The target is a NUDIX domain-containing protein from Archaea.

Target sequence: MISSEKYKDILEEIPICCVDLLIHEGKKILLIKRNEEPEKNKWALIGGRIHKKESLINAVKRKAFEEIGCEIEIEKFLGVYETVFDKGSFEDLKTGIHTINMTYLARLKNPKEEIKVDSTSSEYKWFNKIEKNIAIAVQKVIKDSKILD

Starting binder sequence: GQFPSPTFVRRSENMIRRARENPNSAESVERAELMVPFAESGLIASGGQDPNAARILKDAKAALVEVRAKYEASKGQ

This is the structural model for those sequences.
Amino acid sequence: MISSEKYKDILEEIPICCVDLLIHEGKKILLIKRNEEPEKNKWALIGGRIHKKESLINAVKRKAFEEIGCEIEIEKFLGVYETVFDKGSFEDLKTGIHTINMTYLARLKNPKEEIKVDSTSSEYKWFNKIEKNIAIAVQKVIKDSKILD
Amino acid sequence: GQFPSPTFVRRSENMIRRARENPNSAESVERAELMVPFAESGLIASGGQDPNAARILKDAKAALVEVRAKYEASKGQ
């Protein structure tokens, strides 16, 4: 198991591979409100670090299951996005953080299923428009997707 | 958070139980099929040491074998 200190050292040295998931139903998208830095209290995509030997498809399905307790149907690959935060923006990292985010568009497999956030998020919300408190990198994903057009 | 979270463990246990209790559905087969790689990657991420990840993996594999066999048998009825 990678300790928190070892993981911090890894964050200093290499970009981290992640998946992100843009869930939609028609002309609205699902976001979660972050409980942790970076970007605490901003609305963000469901997603996170890919496990070693885990496929991209399994990673996005696992993150949905883990973070909101839901099964999803993946519709398409939206592309690769990056998040770069400078020195001092997160956990006192000397070089900041750099993530590479393989981003997918999906729907809930059962739209009537109850969404249950886990402890990493304070709440969820369906958005029909881009609002100021959505993380900037996430706003770009939403715009590129054309879902809210 | 760190995998496997308490929430993930609880949700996984419930999903496996539900699949075993309703084995004649393609949905239950699919759910059992999802749980195996979720647990496998979590065990690898924990360095092979997390007892909850190991238990979930064992249970998911057993459920998958059982549920598949029952579903295939039900299609012949």

All structures here are computed, as is every judgment that binding rises, falls or holds steady; nothing was measured.

## Variant 1: E30W

The template, meaning the best binder so far, is initially the starting design. Its E30, in helix 2, forms a salt bridge with target K109. What happens when it becomes tryptophan?

Result: A predicted loss, and the variant has no reliable bound pose. A bulky, neutral ring cannot pair with lysine as a carboxylate does, which may explain the drop.

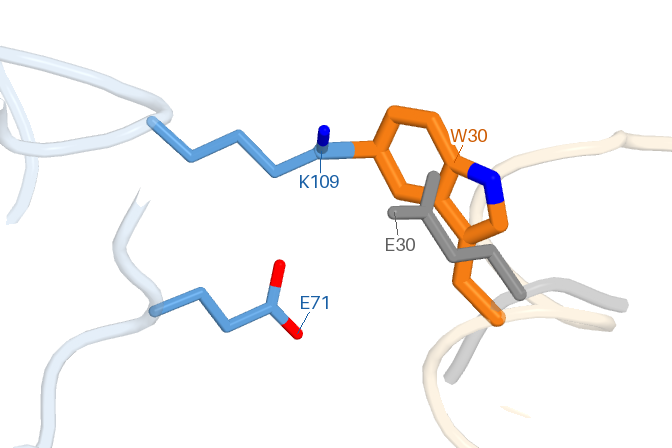
E30W near target E71 and K109, with the old side chain gray, the new one orange and target residues blue. In every panel, a dashed line is a polar contact in that particular model; a bond that most other predictions lack is treated as absent in the text.

## Variant 2: G47R

Binder G47 lies in the loop after helix 2 and makes no consistent contact with the target. How does arginine fare here?

Result: Predicted binding is essentially unchanged, so the template stays. R47 lies near target K6, another positive charge, and finds no favorable partner. A flexible side chain in a loop can probably tolerate such a neighbor.

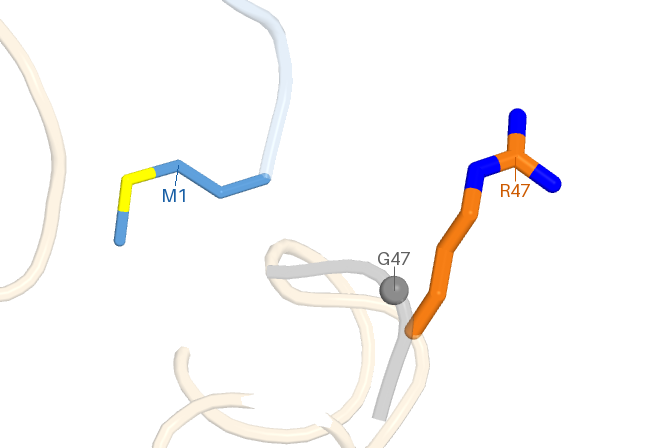
G47R with target M1.

## Variant 3: E30P and S46V

Both mutations fall in binder helix 2, where E30 pairs with target K109 and S46 only grazes target M1. What do proline and valine do together?

Result: The predicted loss is large, with no dependable pose. Proline removes the charge and can distort a helix, while branched valine is a mediocre helix former. Either could contribute.

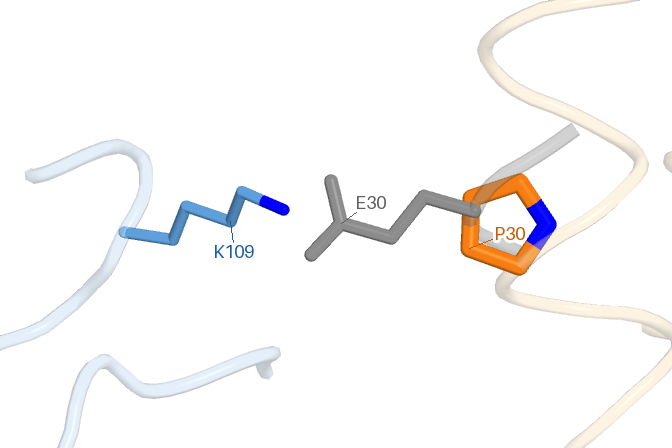
E30P with target K109.

## Variant 4: S41D and S46L

In binder helix 2, S41 hydrogen-bonds to target H51 and E54, while S46 brushes target M1. What follows from aspartate at 41 and leucine at 46?

Result: This pair brings a large predicted loss and cannot be placed on the target with confidence. Aspartate lacks serine's hydroxyl donor and would put a negative charge beside target E54. That is a plausible cause, though S46L may share the blame.

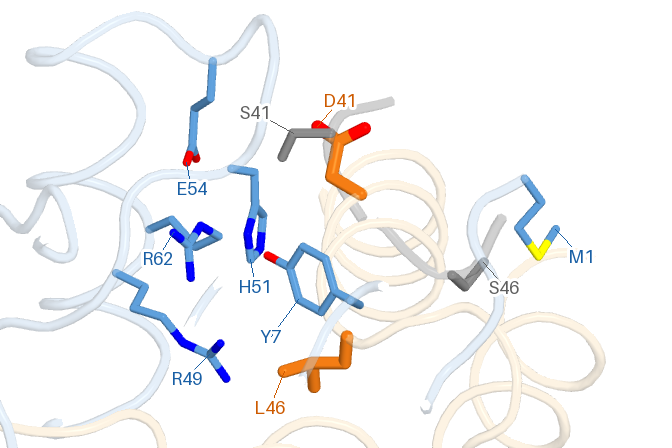
S41D and S46L with target M1, Y7, R49, H51, E54 and R62.

## Variant 5: F38Y and A45M

Binder F38, in helix 2, rests against K61, R62 and F65 of a target helix. Farther along, binder A45 touches target H51. How does enlarging both side chains affect binding?

Result: Another large predicted loss, again without a trustworthy pose. Tyrosine's hydroxyl may be hard to accommodate, or methionine may crowd target H51; the variant cannot separate these possibilities.

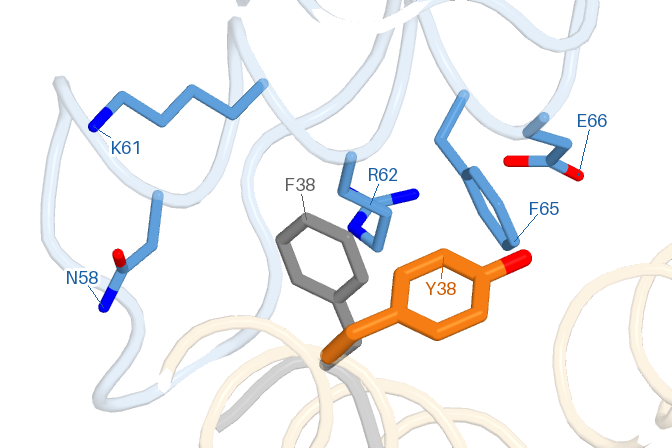
F38Y, overlaid on the template's pose, with target N58, K61, R62, F65 and E66.

## Variant 6: G42A

Binder G42 sits within helix 2 and makes only glancing contact with target H51. What does adding a methyl group do?

Result: It gives a predicted gain, and G42A enters the template. A42 has no consistent target contact. Elsewhere, binder M15 now touches target E71, and binder S41 packs less against target E54. Alanine favors a helix much more than glycine does, so the benefit may come from a steadier helix 2.

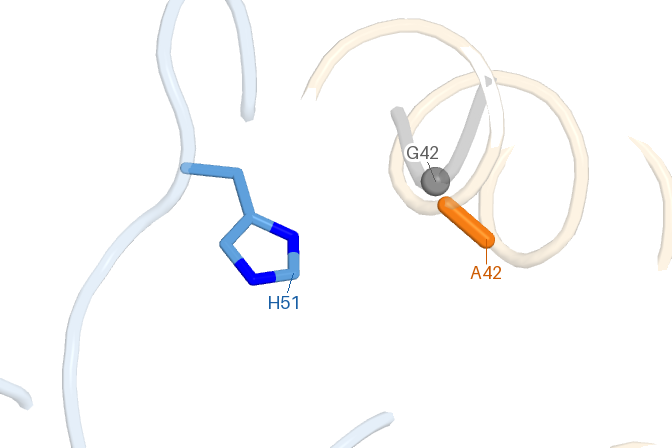
G42A with target H51.

## Variant 7: P37A

Binder P37, in the middle of helix 2, leans on target N58. What is the effect of alanine in its place?

Result: The variant shows a predicted gain and becomes the template. A37 scarcely reaches target N58, while binder R31 now packs against target E71. Replacing proline restores a backbone hydrogen-bond donor, and a more regular helix is probably worth more than the contact given up.

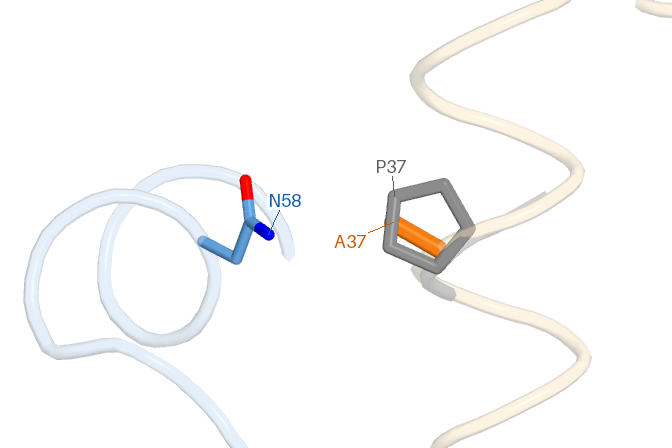
P37A with target N58.

## Variant 8: M15W

Binder M15, in helix 1, lies against target F65 and E71. How does the much larger tryptophan compare?

Result: A predicted gain, so M15W is carried forward. W15 keeps those contacts and also reaches target C70, although packing is lost between binder R31 and target E71, and between binder I44 and target K53. The broad indole ring likely covers the surface between the target's F65 and the adjoining loop more fully.

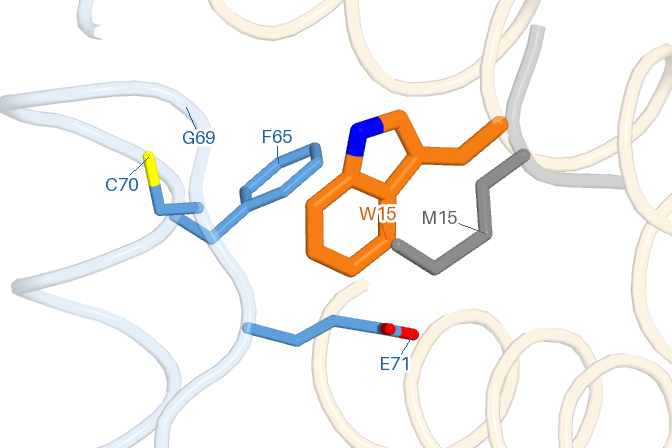
M15W with target F65, G69, C70 and E71.

## Variant 9: F38H

Binder F38 packs against target K61, R62 and F65. What happens if histidine supplies the ring instead?

Result: The outcome is a large predicted loss. H38 touches the same residues, and binder F3 loses contact with target M1, so contacts alone explain little. A smaller, more polar ring is probably a poorer match for target F65 and the hydrocarbon stems of the lysine and arginine.

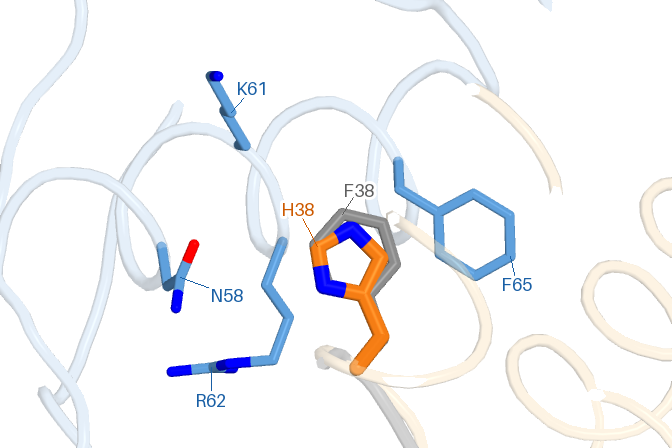
F38H with target N58, K61, R62 and F65.

## Variant 10: W15Y and A37P

Binder W15 covers target F65, C70 and E71, and binder A37 just skims target N58. How do tyrosine at 15 and a return to proline at 37 perform?

Result: Together they produce a large predicted loss. Y15 touches target F65 and hydrogen-bonds to target E71 but misses C70, and binder R31 loses its salt bridge with E71. Binder P37 and I44 regain target N58 and K53, respectively. Tyrosine may compete with R31 for the carboxylate, but restoring proline also undoes an earlier gain, so neither mutation can be singled out.

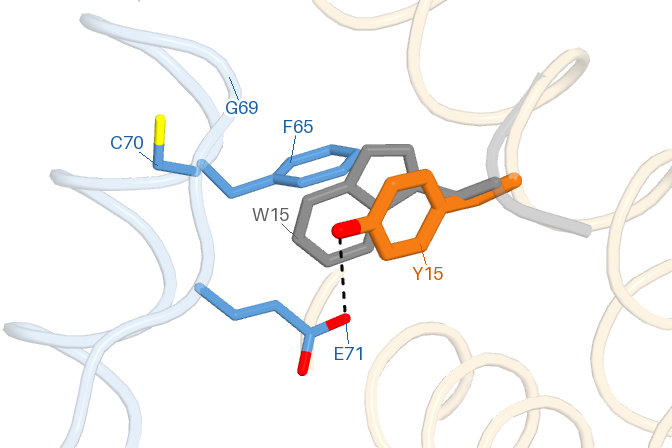
W15Y with target F65, G69, C70 and E71.

## Variant 11: F8Q

Binder F8, in helix 1, sits against target F65 and E66. What does polar glutamine do in this spot?

Result: A large loss is predicted. Q8 still touches target E66 but no longer F65. The likely cost is the aromatic packing against that phenylalanine, which an amide cannot reproduce.

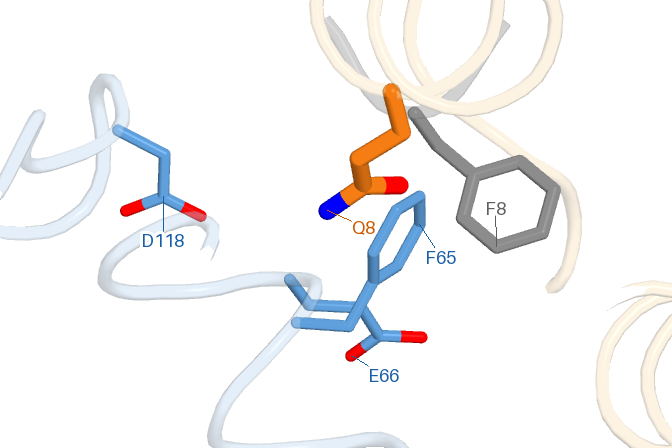
F8Q with target F65, E66 and D118.

## Variant 12: R31L

Binder R31, in helix 2, forms a salt bridge with target E71. How does leucine compare?

Result: Leucine brings a predicted loss. It packs against target E71 but cannot balance its charge, and binder E30 now lies close to that same glutamate. An attraction appears to have been exchanged for a repulsion.

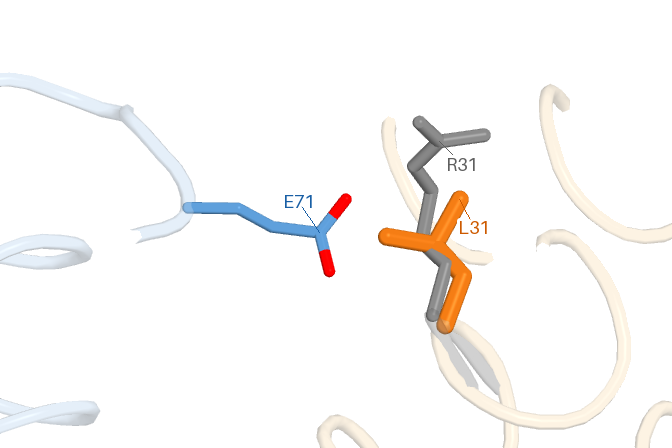
R31L with target E71.

## Variant 13: W15V

Binder W15 spans target F65, C70 and E71. What happens with a compact hydrophobic residue, valine?

Result: The variant registers a predicted loss. V15 reaches only target F65. Binder R31 gains packing against target E71, but binder R18 loses a salt bridge with target E113. Valine is probably too short to cover the patch, and it suits a helix less well.

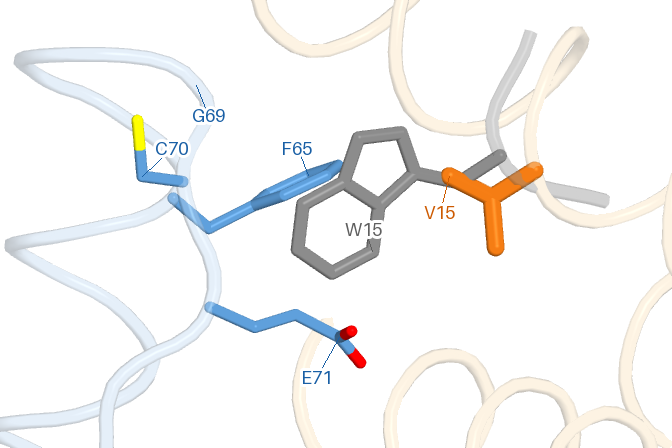
W15V with target F65, G69, C70 and E71.

## Variant 14: P4V and K75R

Binder P4 lies in the N-terminal loop and K75 in helix 3; neither stays in contact with the target. What comes of changing them to valine and arginine?

Result: A predicted gain, and both mutations join the template. Neither new residue makes a steady target contact, so the interface offers no explanation. An effect on the binder's own conformation is possible, but it cannot be assigned to either mutation.

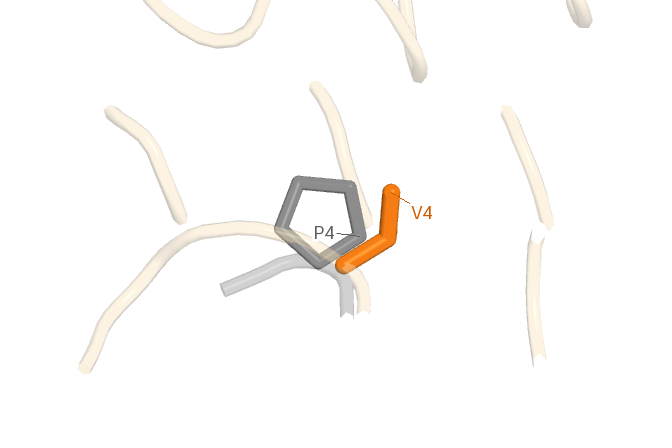
P4V, with no target residue close enough to be drawn.

## Variant 15: W15M

In the updated template, binder W15 still contacts target F65, C70 and E71. How does the original methionine fare in this background?

Result: Going back gives a predicted loss. M15 keeps target F65 and E71 but not C70, while binder R31 picks up packing against E71. This mirrors variant 8 and supports the idea that tryptophan's wider reach matters.

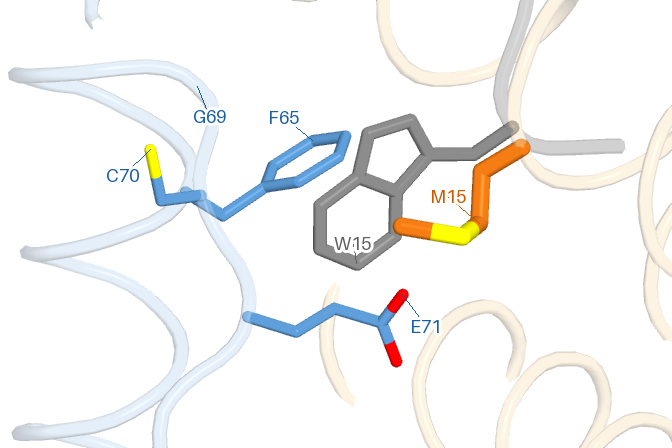
W15M with target F65, G69, C70 and E71.

## Variant 16: L34T

Binder L34, a helical turn before F38, packs against target K61. What is the effect of threonine?

Result: The predicted loss is large, and T34 has no lasting contact with the target. Leucine probably covers the lysine's hydrocarbon stem, whereas threonine is shorter, more polar and less favorable in a helix.

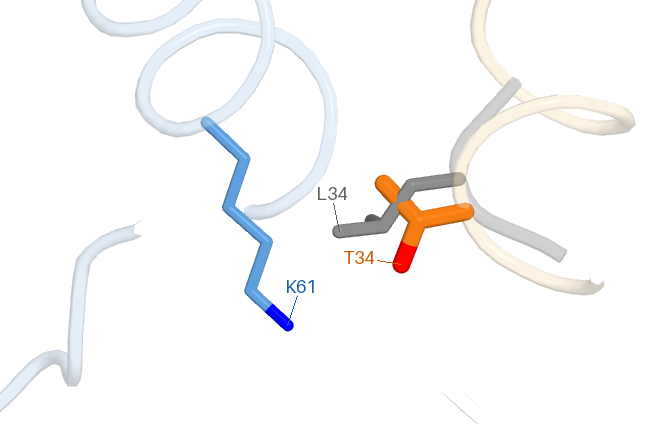
L34T with target K61.

## Variant 17: Q2Y and S12M

Binder Q2, in the N-terminal loop, lightly touches target I2 and R49. Binder S12, in helix 1, grazes target F65. How do tyrosine and methionine perform at these positions?

Result: The pair causes a large predicted loss despite new contacts. Y2 packs against target H51 and hydrogen-bonds to target E66, and M12 packs against target F65. Meanwhile, binder L34 shifts from target K61 to E71, and binder E30 comes close to E71's like charge. The added bulk may push helix 2 out of position, though which mutation is responsible is unclear.

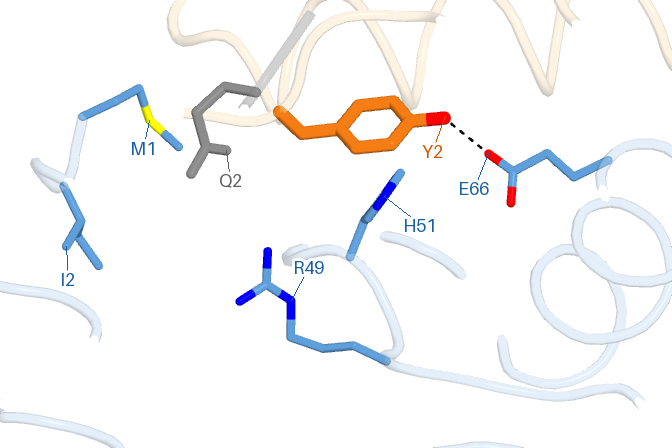
Q2Y with target M1, I2, R49, H51 and E66.

## Variant 18: R11K

Binder R11, in helix 1, hydrogen-bonds to the backbone of target F65, E66 and K116, and packs against target F65, G69 and K116. What happens with lysine, which keeps the charge?

Result: Lysine gives a large predicted loss. K11 retains the backbone bonds to target E66 and K116 and packing with F65 and G69, but loses the bond to F65 and the packing against K116. Arginine's flat guanidinium can donate hydrogen bonds in several directions, which likely matters more here than charge alone.

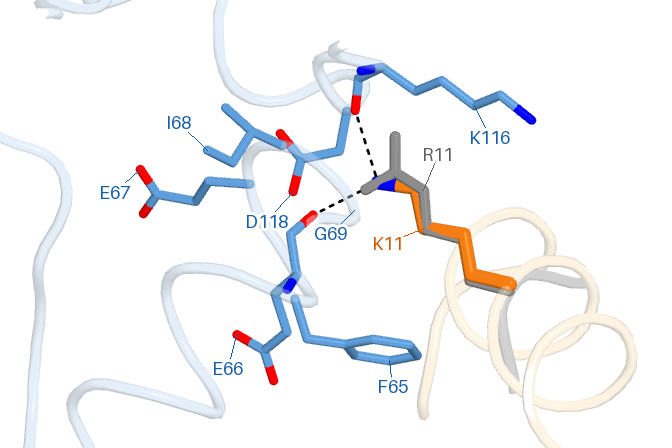
R11K with target F65, E66, E67, I68, G69, K116 and D118.

## The resulting design

The best design overall is variant 14, which carries P4V, M15W, P37A, G42A and K75R. It shows a large predicted gain over the start, and its interface is modelled with confidence.

Final binder sequence: GQFVSPTFVRRSENWIRRARENPNSAESVERAELMVAFAESALIASGGQDPNAARILKDAKAALVEVRAKYEASRGQ

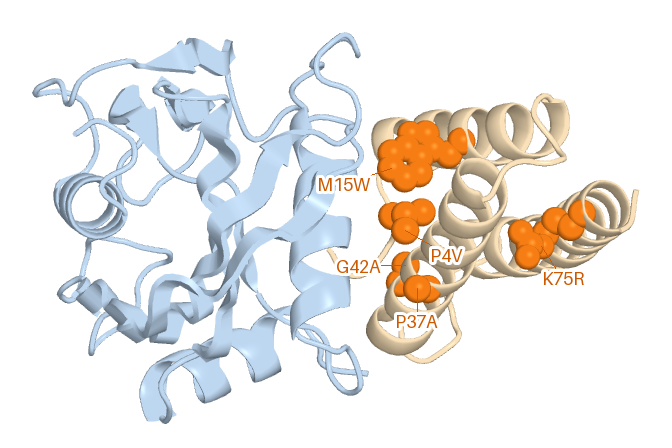
The final complex, with the target pale blue, the binder pale orange and side chains that differ from the start shown as orange spheres.

## What this target wants

The predictions favor a hydrophobic cluster around target F65, formed by binder F8, W15, M35 and F38. Phenylalanine outperforms the polar replacements tried at 8 and 38, and tryptophan at 15 extends the cluster to target C70 and E71. Leucine at 34 joins F38 against target K61. Position 11 favors arginine, which bonds to the target backbone at the end of the F65 helix and at K116.

Around this core, the predictions favor complementary charges: binder R31 with target E71, and binder E30 with target K61 and K109. The final model also pairs binder R18 with target E113, places binder S41 in hydrogen bonds with target H51 and E54, and packs binder A45 against target H51 and binder Q49 against target M1. These positions, like M35, were not tested individually.

Within helix 2, alanine is favored over proline at 37 and glycine at 42, even with little target contact. The changes to avoid are smaller or more polar residues in the cluster, lysine at 11, removal of the charges at 30 and 31, and probably an acid facing target E54. Extra contacts bring no assured gain in predicted binding, especially when they disturb those already in place.